# Mutations in a minibinder against a transcriptional repressor

Target, a transcriptional repressor: MPHKTQQRSSILEVMEELGRPVTPSELLKHASVKSPGLGLATVYRALKQLVKTGKSRKIEISGVPPHYEVFHKNDHHHFFVCEECLTMSVLDGCIGNFNKILPAGCRIKSHEVVIYGECKDCVN

Starting minibinder: MKTERELALEFIERLVKMMRKLGPVKLKEYRIEVFPDGRFIIEVIIELKGLRIYFYFEREQLNPNQ

Predicted starting complex, target first:
Amino acid sequence: MPHKTQQRSSILEVMEELGRPVTPSELLKHASVKSPGLGLATVYRALKQLVKTGKSRKIEISGVPPHYEVFHKNDHHHFFVCEECLTMSVLDGCIGNFNKILPAGCRIKSHEVVIYGECKDCVN
Amino acid sequence: MKTERELALEFIERLVKMMRKLGPVKLKEYRIEVFPDGRFIIEVIIELKGLRIYFYFEREQLNPNQ
């Protein structure tokens, strides 16, 4: 059995390869290819530690299962959610510069934008 | 001098105006929560080009560290 540190590193590498938010079940599916016998409990433990150490973030959107992605301090993501299959994807770029519409003396600490619709696979 | 809620309402109005550059906008819902420490949260749901778009904004104090 790989050491806990090696298991966390392998899980993070799979997340980096996928390049999109994933559920723990999706992550298990992809990581099991390289690590047969990997269990869902191990994936949850690895994700908990990765979030605690700031290497991953948990994305919680109402009505959507929790997703996880690799966290990069300088990245700012908006999300697309398919209302049919609940697949989540990252939108490239920002819809707008929200700092330009702030009242004087205000600063946005954080923001999220989620666009709901149907993905390519579901719209057909 | 404007209250935090008045600033938040003004922000929502400006957000809708900005999004109207992309097409007709229906403001479906908004929520403003103001905390005693000057932090506030703004949530907005609009419909634009047949899509539902959810916005979440959090602002902390004016001029932090000042």

Every structure and binding outcome described here is a computational prediction, not a measurement.

## Y56M and L62D

Predicted affinity for the Y56M/L62D variant goes up. Position 56 lies in the binder's third strand, which pairs with a target strand. Methionine keeps tyrosine's backbone hydrogen bond and contact with target E112 and also reaches H111, perhaps through its flexibility. In the following loop, L62 grazes target G105, whereas D62 has no lasting partner. Both mutations enter the current lead, their contributions unresolved.

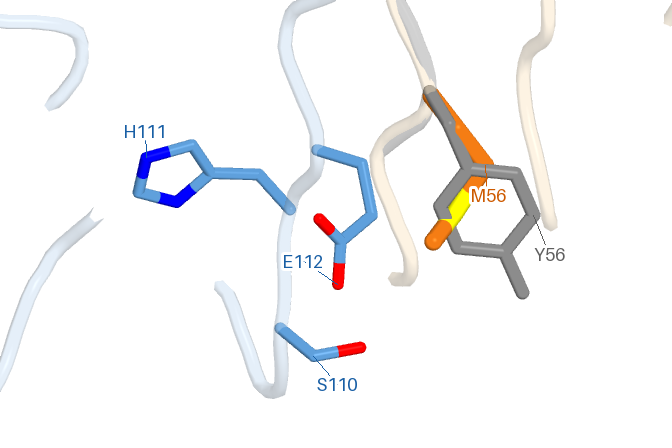
Y56M near target S110, H111 and E112, with the old side chain gray, the new one orange and target residues blue. Throughout, dashed lines are the polar contacts of just the one model drawn; a bond that most other predictions lack is treated as absent in the text.

## M18R, M56P and E58D

After M18R, M56P and E58D, the binder shows a large predicted loss in affinity relative to the current lead. No reliable complex emerges, so explanations are tentative. Arginine brings charge to a helix position facing the target's hydrophobic F98 and I101. Proline lacks the amide hydrogen used in strand pairing, and aspartate shortens the reach toward target K109. None is kept.

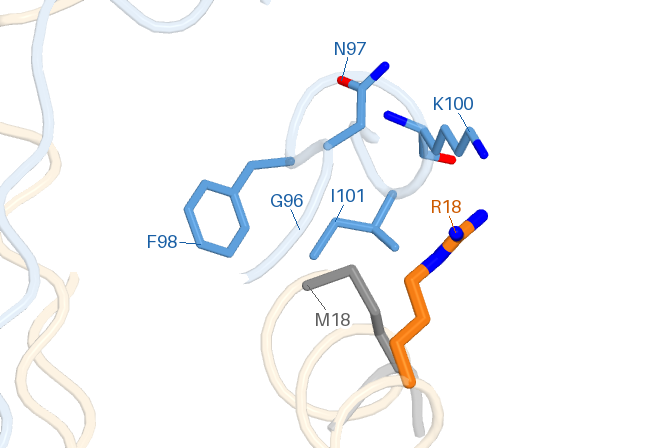
M18R, overlaid on the earlier design's pose, near target G96, F98 and I101.

## R14V and M56W

Put simply, R14V and M56W are predicted to make the binder stick less tightly, and both are dropped. In the helix, valine still touches target I101 but cannot reproduce arginine's hydrogen bond to the L102 backbone. Tryptophan retains methionine's contacts and adds target S110, so a broader footprint here does not ensure a gain.

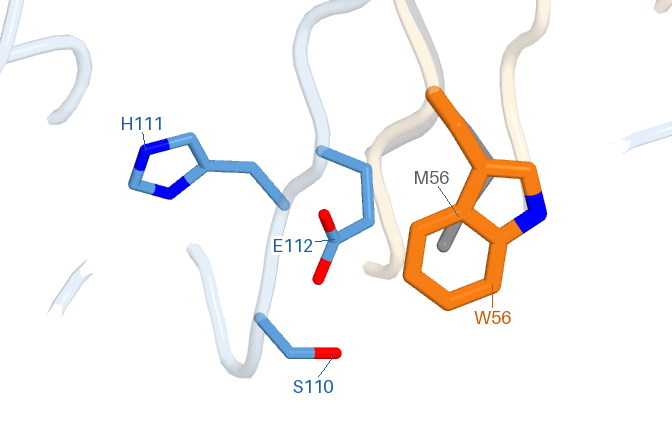
M56W near target S110, H111 and E112.

## L15I, F55W and E60Y

Predicted affinity for the L15I/F55W/E60Y variant goes down. Binder L15 rests against target F98 and I101, while the β-branched isoleucine only brushes I101. On the strand, W55 adds target I95 to phenylalanine's partners, and Y60 spreads from K109 onto R107 and I108. Poorer helix packing may outweigh these additions. The current lead stands.

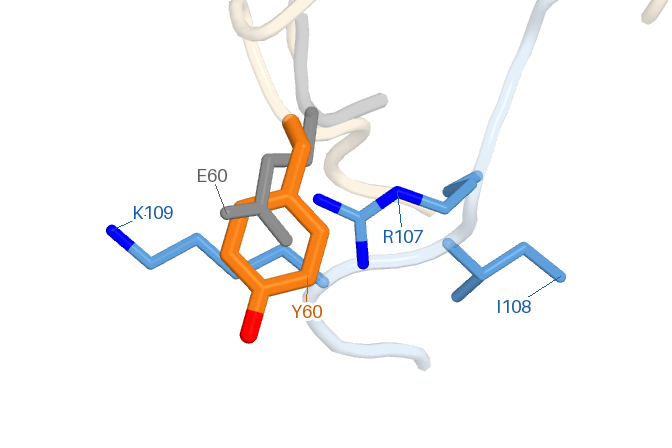
E60Y near target R107, I108 and K109.

## M19F and E58Y

With M19F and E58Y, modelled affinity falls far below that of the current lead, and neither is retained. Phenylalanine meets target I95 as methionine does. Tyrosine preserves the backbone pairing at 58 but gives up glutamate's salt bridge to target K109 and extra hydrogen bond to S110, a plausible source of the loss. Binder E60 also loses its backbone bond to target R107.

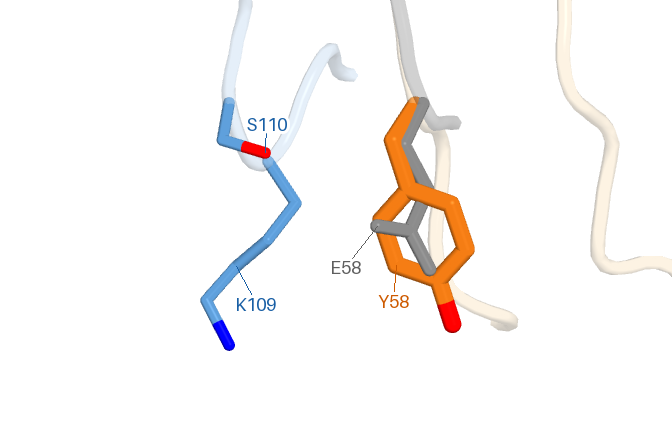
E58Y near target K109 and S110.

## R14N, R52Y and E58T

Together, R14N, R52Y and E58T are expected to make the binder stick far less tightly. The complex cannot be modelled with confidence, and all are discarded. Each removes a long charged side chain with a polar partner on the target: R14 bonds to the L102 backbone, R52 pairs with E83, and E58 with K109. The replacements are neutral and probably cannot reproduce this network.

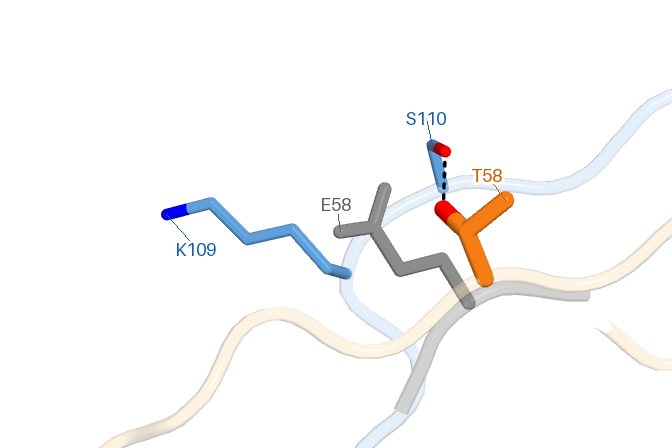
E58T near target K109 and S110.

## M56Y and E60Y

Predicted affinity for the M56Y/E60Y variant declines, leaving the current lead in place. Restoring tyrosine at 56 forfeits contact with target H111. Y60 forms a hydrogen bond with target K109 but loses the backbone bond to R107, and binder E58 no longer makes its salt bridge to K109. Weakened polar contacts along this stretch may be responsible.

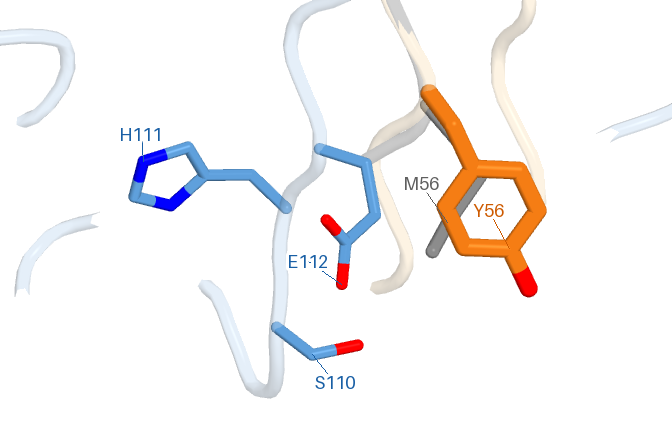
M56Y near target S110, H111 and E112.

## I53G and R59F

After I53G and R59F, the binder shows a predicted gain in affinity over the current lead, and both are carried forward. On the strand, R59 touches target C106, whereas phenylalanine settles against L102 and I108, nonpolar residues better suited to a ring than to a charge. Glycine surrenders most of isoleucine's contact with target I115. Binder L22 and F40 newly reach target I95 and C106, respectively, suggesting a subtle reseating.

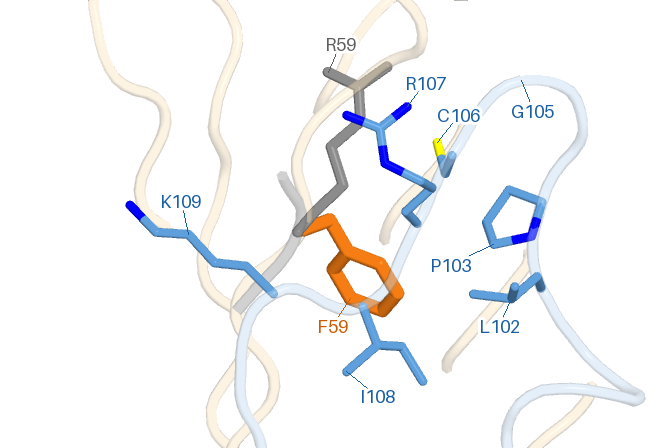
R59F near target L102, C106 and I108.

## Y54R, E60K and Q61N

The strand mutations Y54R, E60K and Q61N are predicted to make the binder stick more tightly, and all join the current lead. R54 keeps the backbone bond to target V114 and adds a salt bridge to E112. N61 makes firmer contact with target C106 than glutamine does. K60 still lies along target R107 and K109, but the salt bridges from binder positions 60 and 58 disappear. The new contacts may compensate.

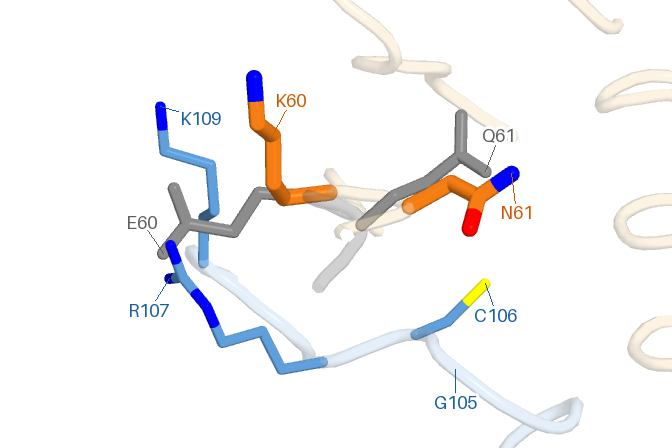
E60K and Q61N near target C106, R107 and K109.

## L7P, F57K and E58D

Predicted affinity for the L7P/F57K/E58D variant drops sharply, with no dependable binding geometry, and the set is rejected. Proline may distort the helix where leucine meets target P103 and C106. Lysine replaces a ring lying against target F98 and H111 with a charge that is probably costly to bury. Aspartate again shortens the side chain beside target K109.

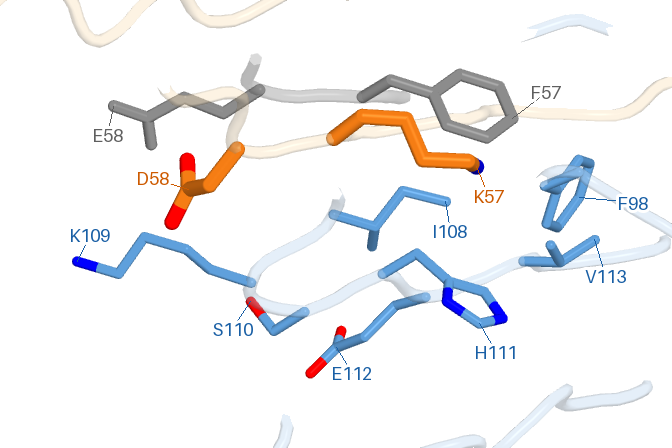
F57K and E58D near target F98, K109, S110 and H111.

## G53I, M56Y and F59L

After G53I, M56Y and F59L, modelled affinity is lower than in the current lead, which is retained. Isoleucine regains contact with target I115, but binder F55 loses that residue and binder L22 loses target I95. Y56 keeps the backbone bond to target E112, and L59 meets L102 and I108 as phenylalanine does. Bulk at 53 may hinder the seating of other side chains.

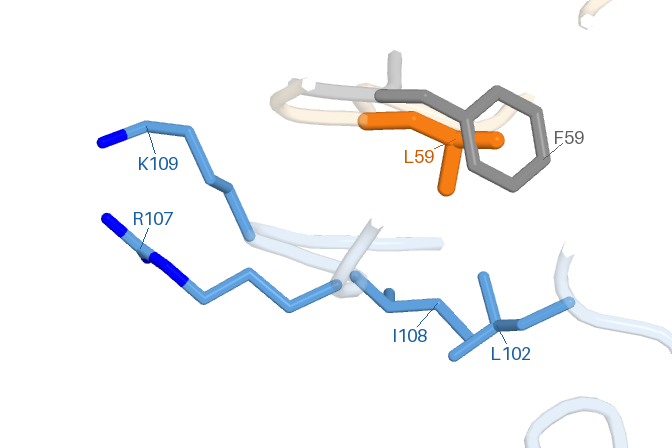
F59L near target L102 and I108.

## M56Y, F59L and D62L

Combining M56Y, F59L and D62L is predicted to leave the binder sticking about as tightly as before, and they are not adopted. Positions 56 and 59 keep their partners. L62 maintains the backbone bond to target G105 but loses the salt bridge that D62 now makes with R107. Comparison with the preceding variant suggests that G53I is costly there, although D62L could instead be compensating here.

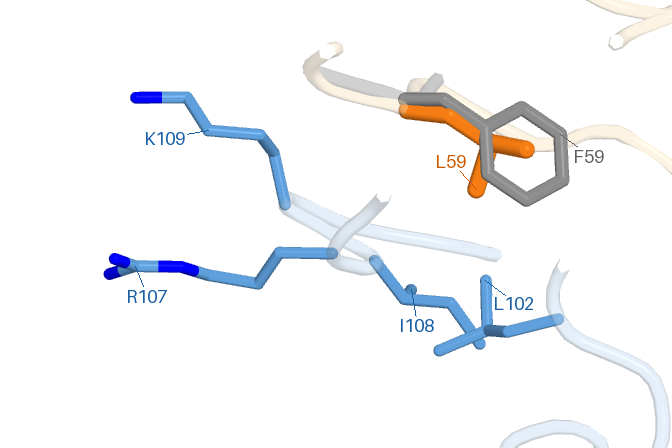
F59L beside target L102, R107, I108 and K109.

## E10G, F11M and L51I

Predicted affinity for the E10G/F11M/L51I variant goes down steeply, so none is kept. Binder E10 only skims target P103, but glycine may destabilize the helix. M11 retains the ring's contacts with target I101 and P103 and adds L102. On the strand, isoleucine loosens leucine's hold on target I115. Binder R14 also loses its bond to the target L102 backbone, consistent with a disturbed helix.

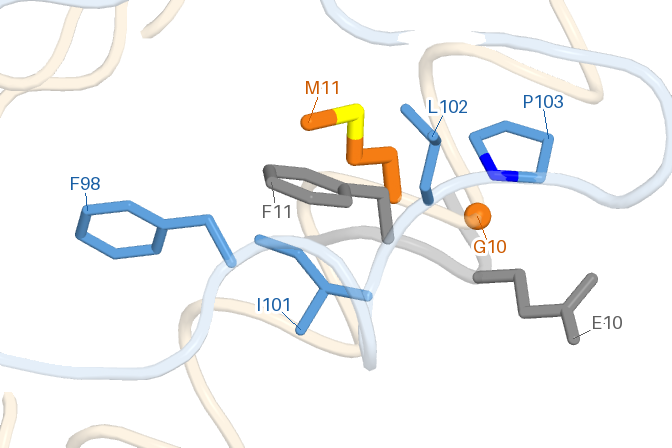
F11M and E10G near target I101, L102 and P103.

## F59I and K60E

After F59I and K60E, the binder shows approximate parity in predicted affinity with the current lead, which is unchanged. Isoleucine keeps target L102 and exchanges I108 for C106. Glutamate forms salt bridges with target R107 and K109, while binder N61 loses contact with C106. The effects may cancel, or these charge pairs may be worth little in competition with water.

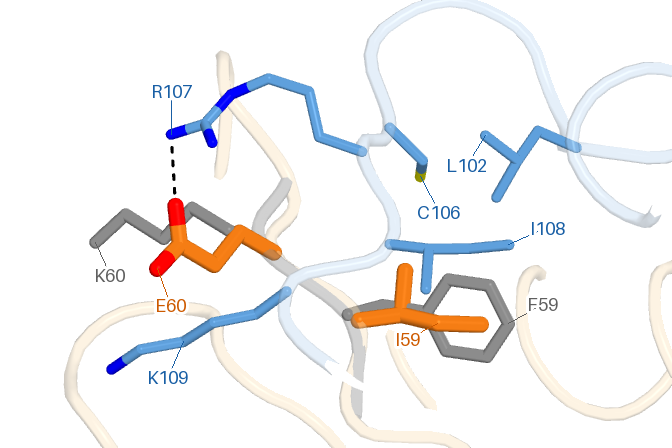
K60E and F59I near target L102, C106, R107 and K109.

## L7R and R14Y

L7R and R14Y are expected to make the binder stick much less tightly and are not carried forward. Arginine at 7 abandons leucine's contacts with target P103 and C106. Tyrosine at 14 stays against target I101 but loses the hydrogen bonds to the I101 and L102 backbone. Binder L15 also parts from target I101, so the helix appears less well anchored.

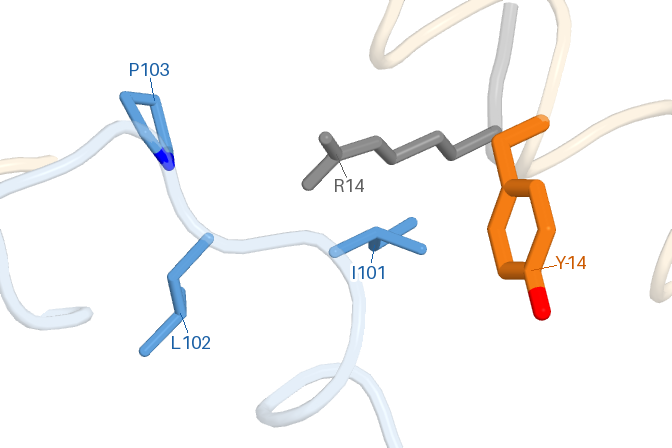
R14Y near target I101, L102 and P103.

## E58R, F59Y and D62Y

Predicted affinity for the E58R/F59Y/D62Y variant falls markedly, and the current lead remains. R58 preserves backbone pairing but loses side-chain contact with the like-charged target K109. Y59 adds target P103 and C106 but brings a hydroxyl into largely nonpolar surroundings. Y62 trades the salt bridge with target R107 for a hydrogen bond to K109. Removing both acids beside these basic residues may be unfavorable.

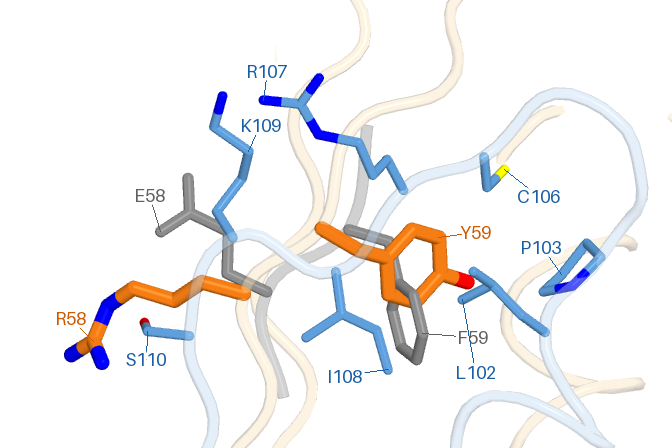
F59Y and E58R near target L102, P103, I108 and K109.

## F11H and F59W

After F11H and F59W, the binder shows a large predicted loss in affinity, and both are set aside. Histidine keeps target I101 and exchanges P103 for L102, placing a polar ring on a hydrophobic patch. Tryptophan keeps target L102 but contacts C106 instead of I108. Because F59I makes the same exchange in a variant with little change in outcome, tryptophan's bulk or histidine's polarity is the likelier cause.

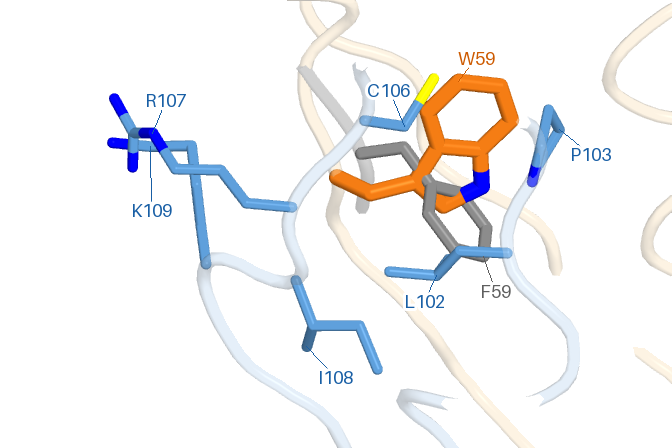
F59W near target L102, C106 and I108.

## Final design

The best design carries I53G, Y54R, Y56M, R59F, E60K, Q61N and L62D. Its interface is modelled with confidence, and its predicted binding is far stronger than that of the starting design.

Final sequence: MKTERELALEFIERLVKMMRKLGPVKLKEYRIEVFPDGRFIIEVIIELKGLRGRFMFEFKNDNPNQ

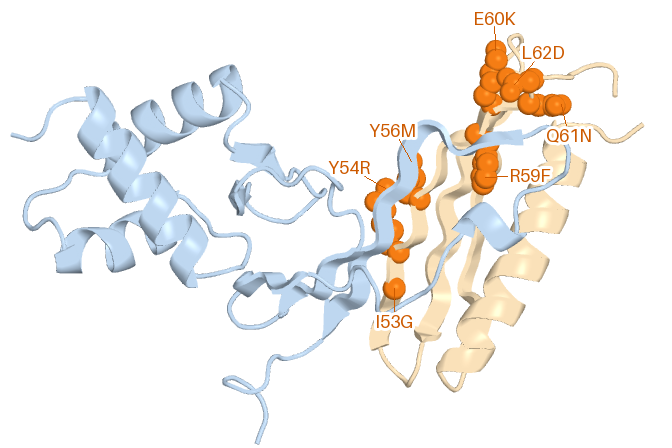
The final complex, with the target pale blue, the binder pale orange and side chains that differ from the start shown as orange spheres.

## What the predictions favor

The predictions favor a binder strand that pairs with the target backbone between G105 and Y116, beside a helix covering target I95, F98, I101 and P103. Because mutations come in groups, individual preferences are inferences.

Hydrophobic side chains carry the interface at binder helix positions L7, F11, L15, M18, M19 and L22 and strand positions L51, F55 and F57. Position 59 suits phenylalanine against target L102 and I108, with leucine and isoleucine apparently tolerated. Glycine suffices at 53, and methionine suits 56 without being essential.

Among polar binder residues, the models favor R14 for bonding to the target backbone, R52 and R54 opposite target E83 and E112, and E58 beside target K109. Every variant replacing E58 fares much worse, although its salt bridge is absent from the final design. Position 60 accepts lysine or glutamate, and 62 appears permissive.

The predictions disfavor proline in the helix or pairing strand, glycine in the helix, charged or polar groups on the hydrophobic face, and large aromatics that add contacts while displacing existing ones.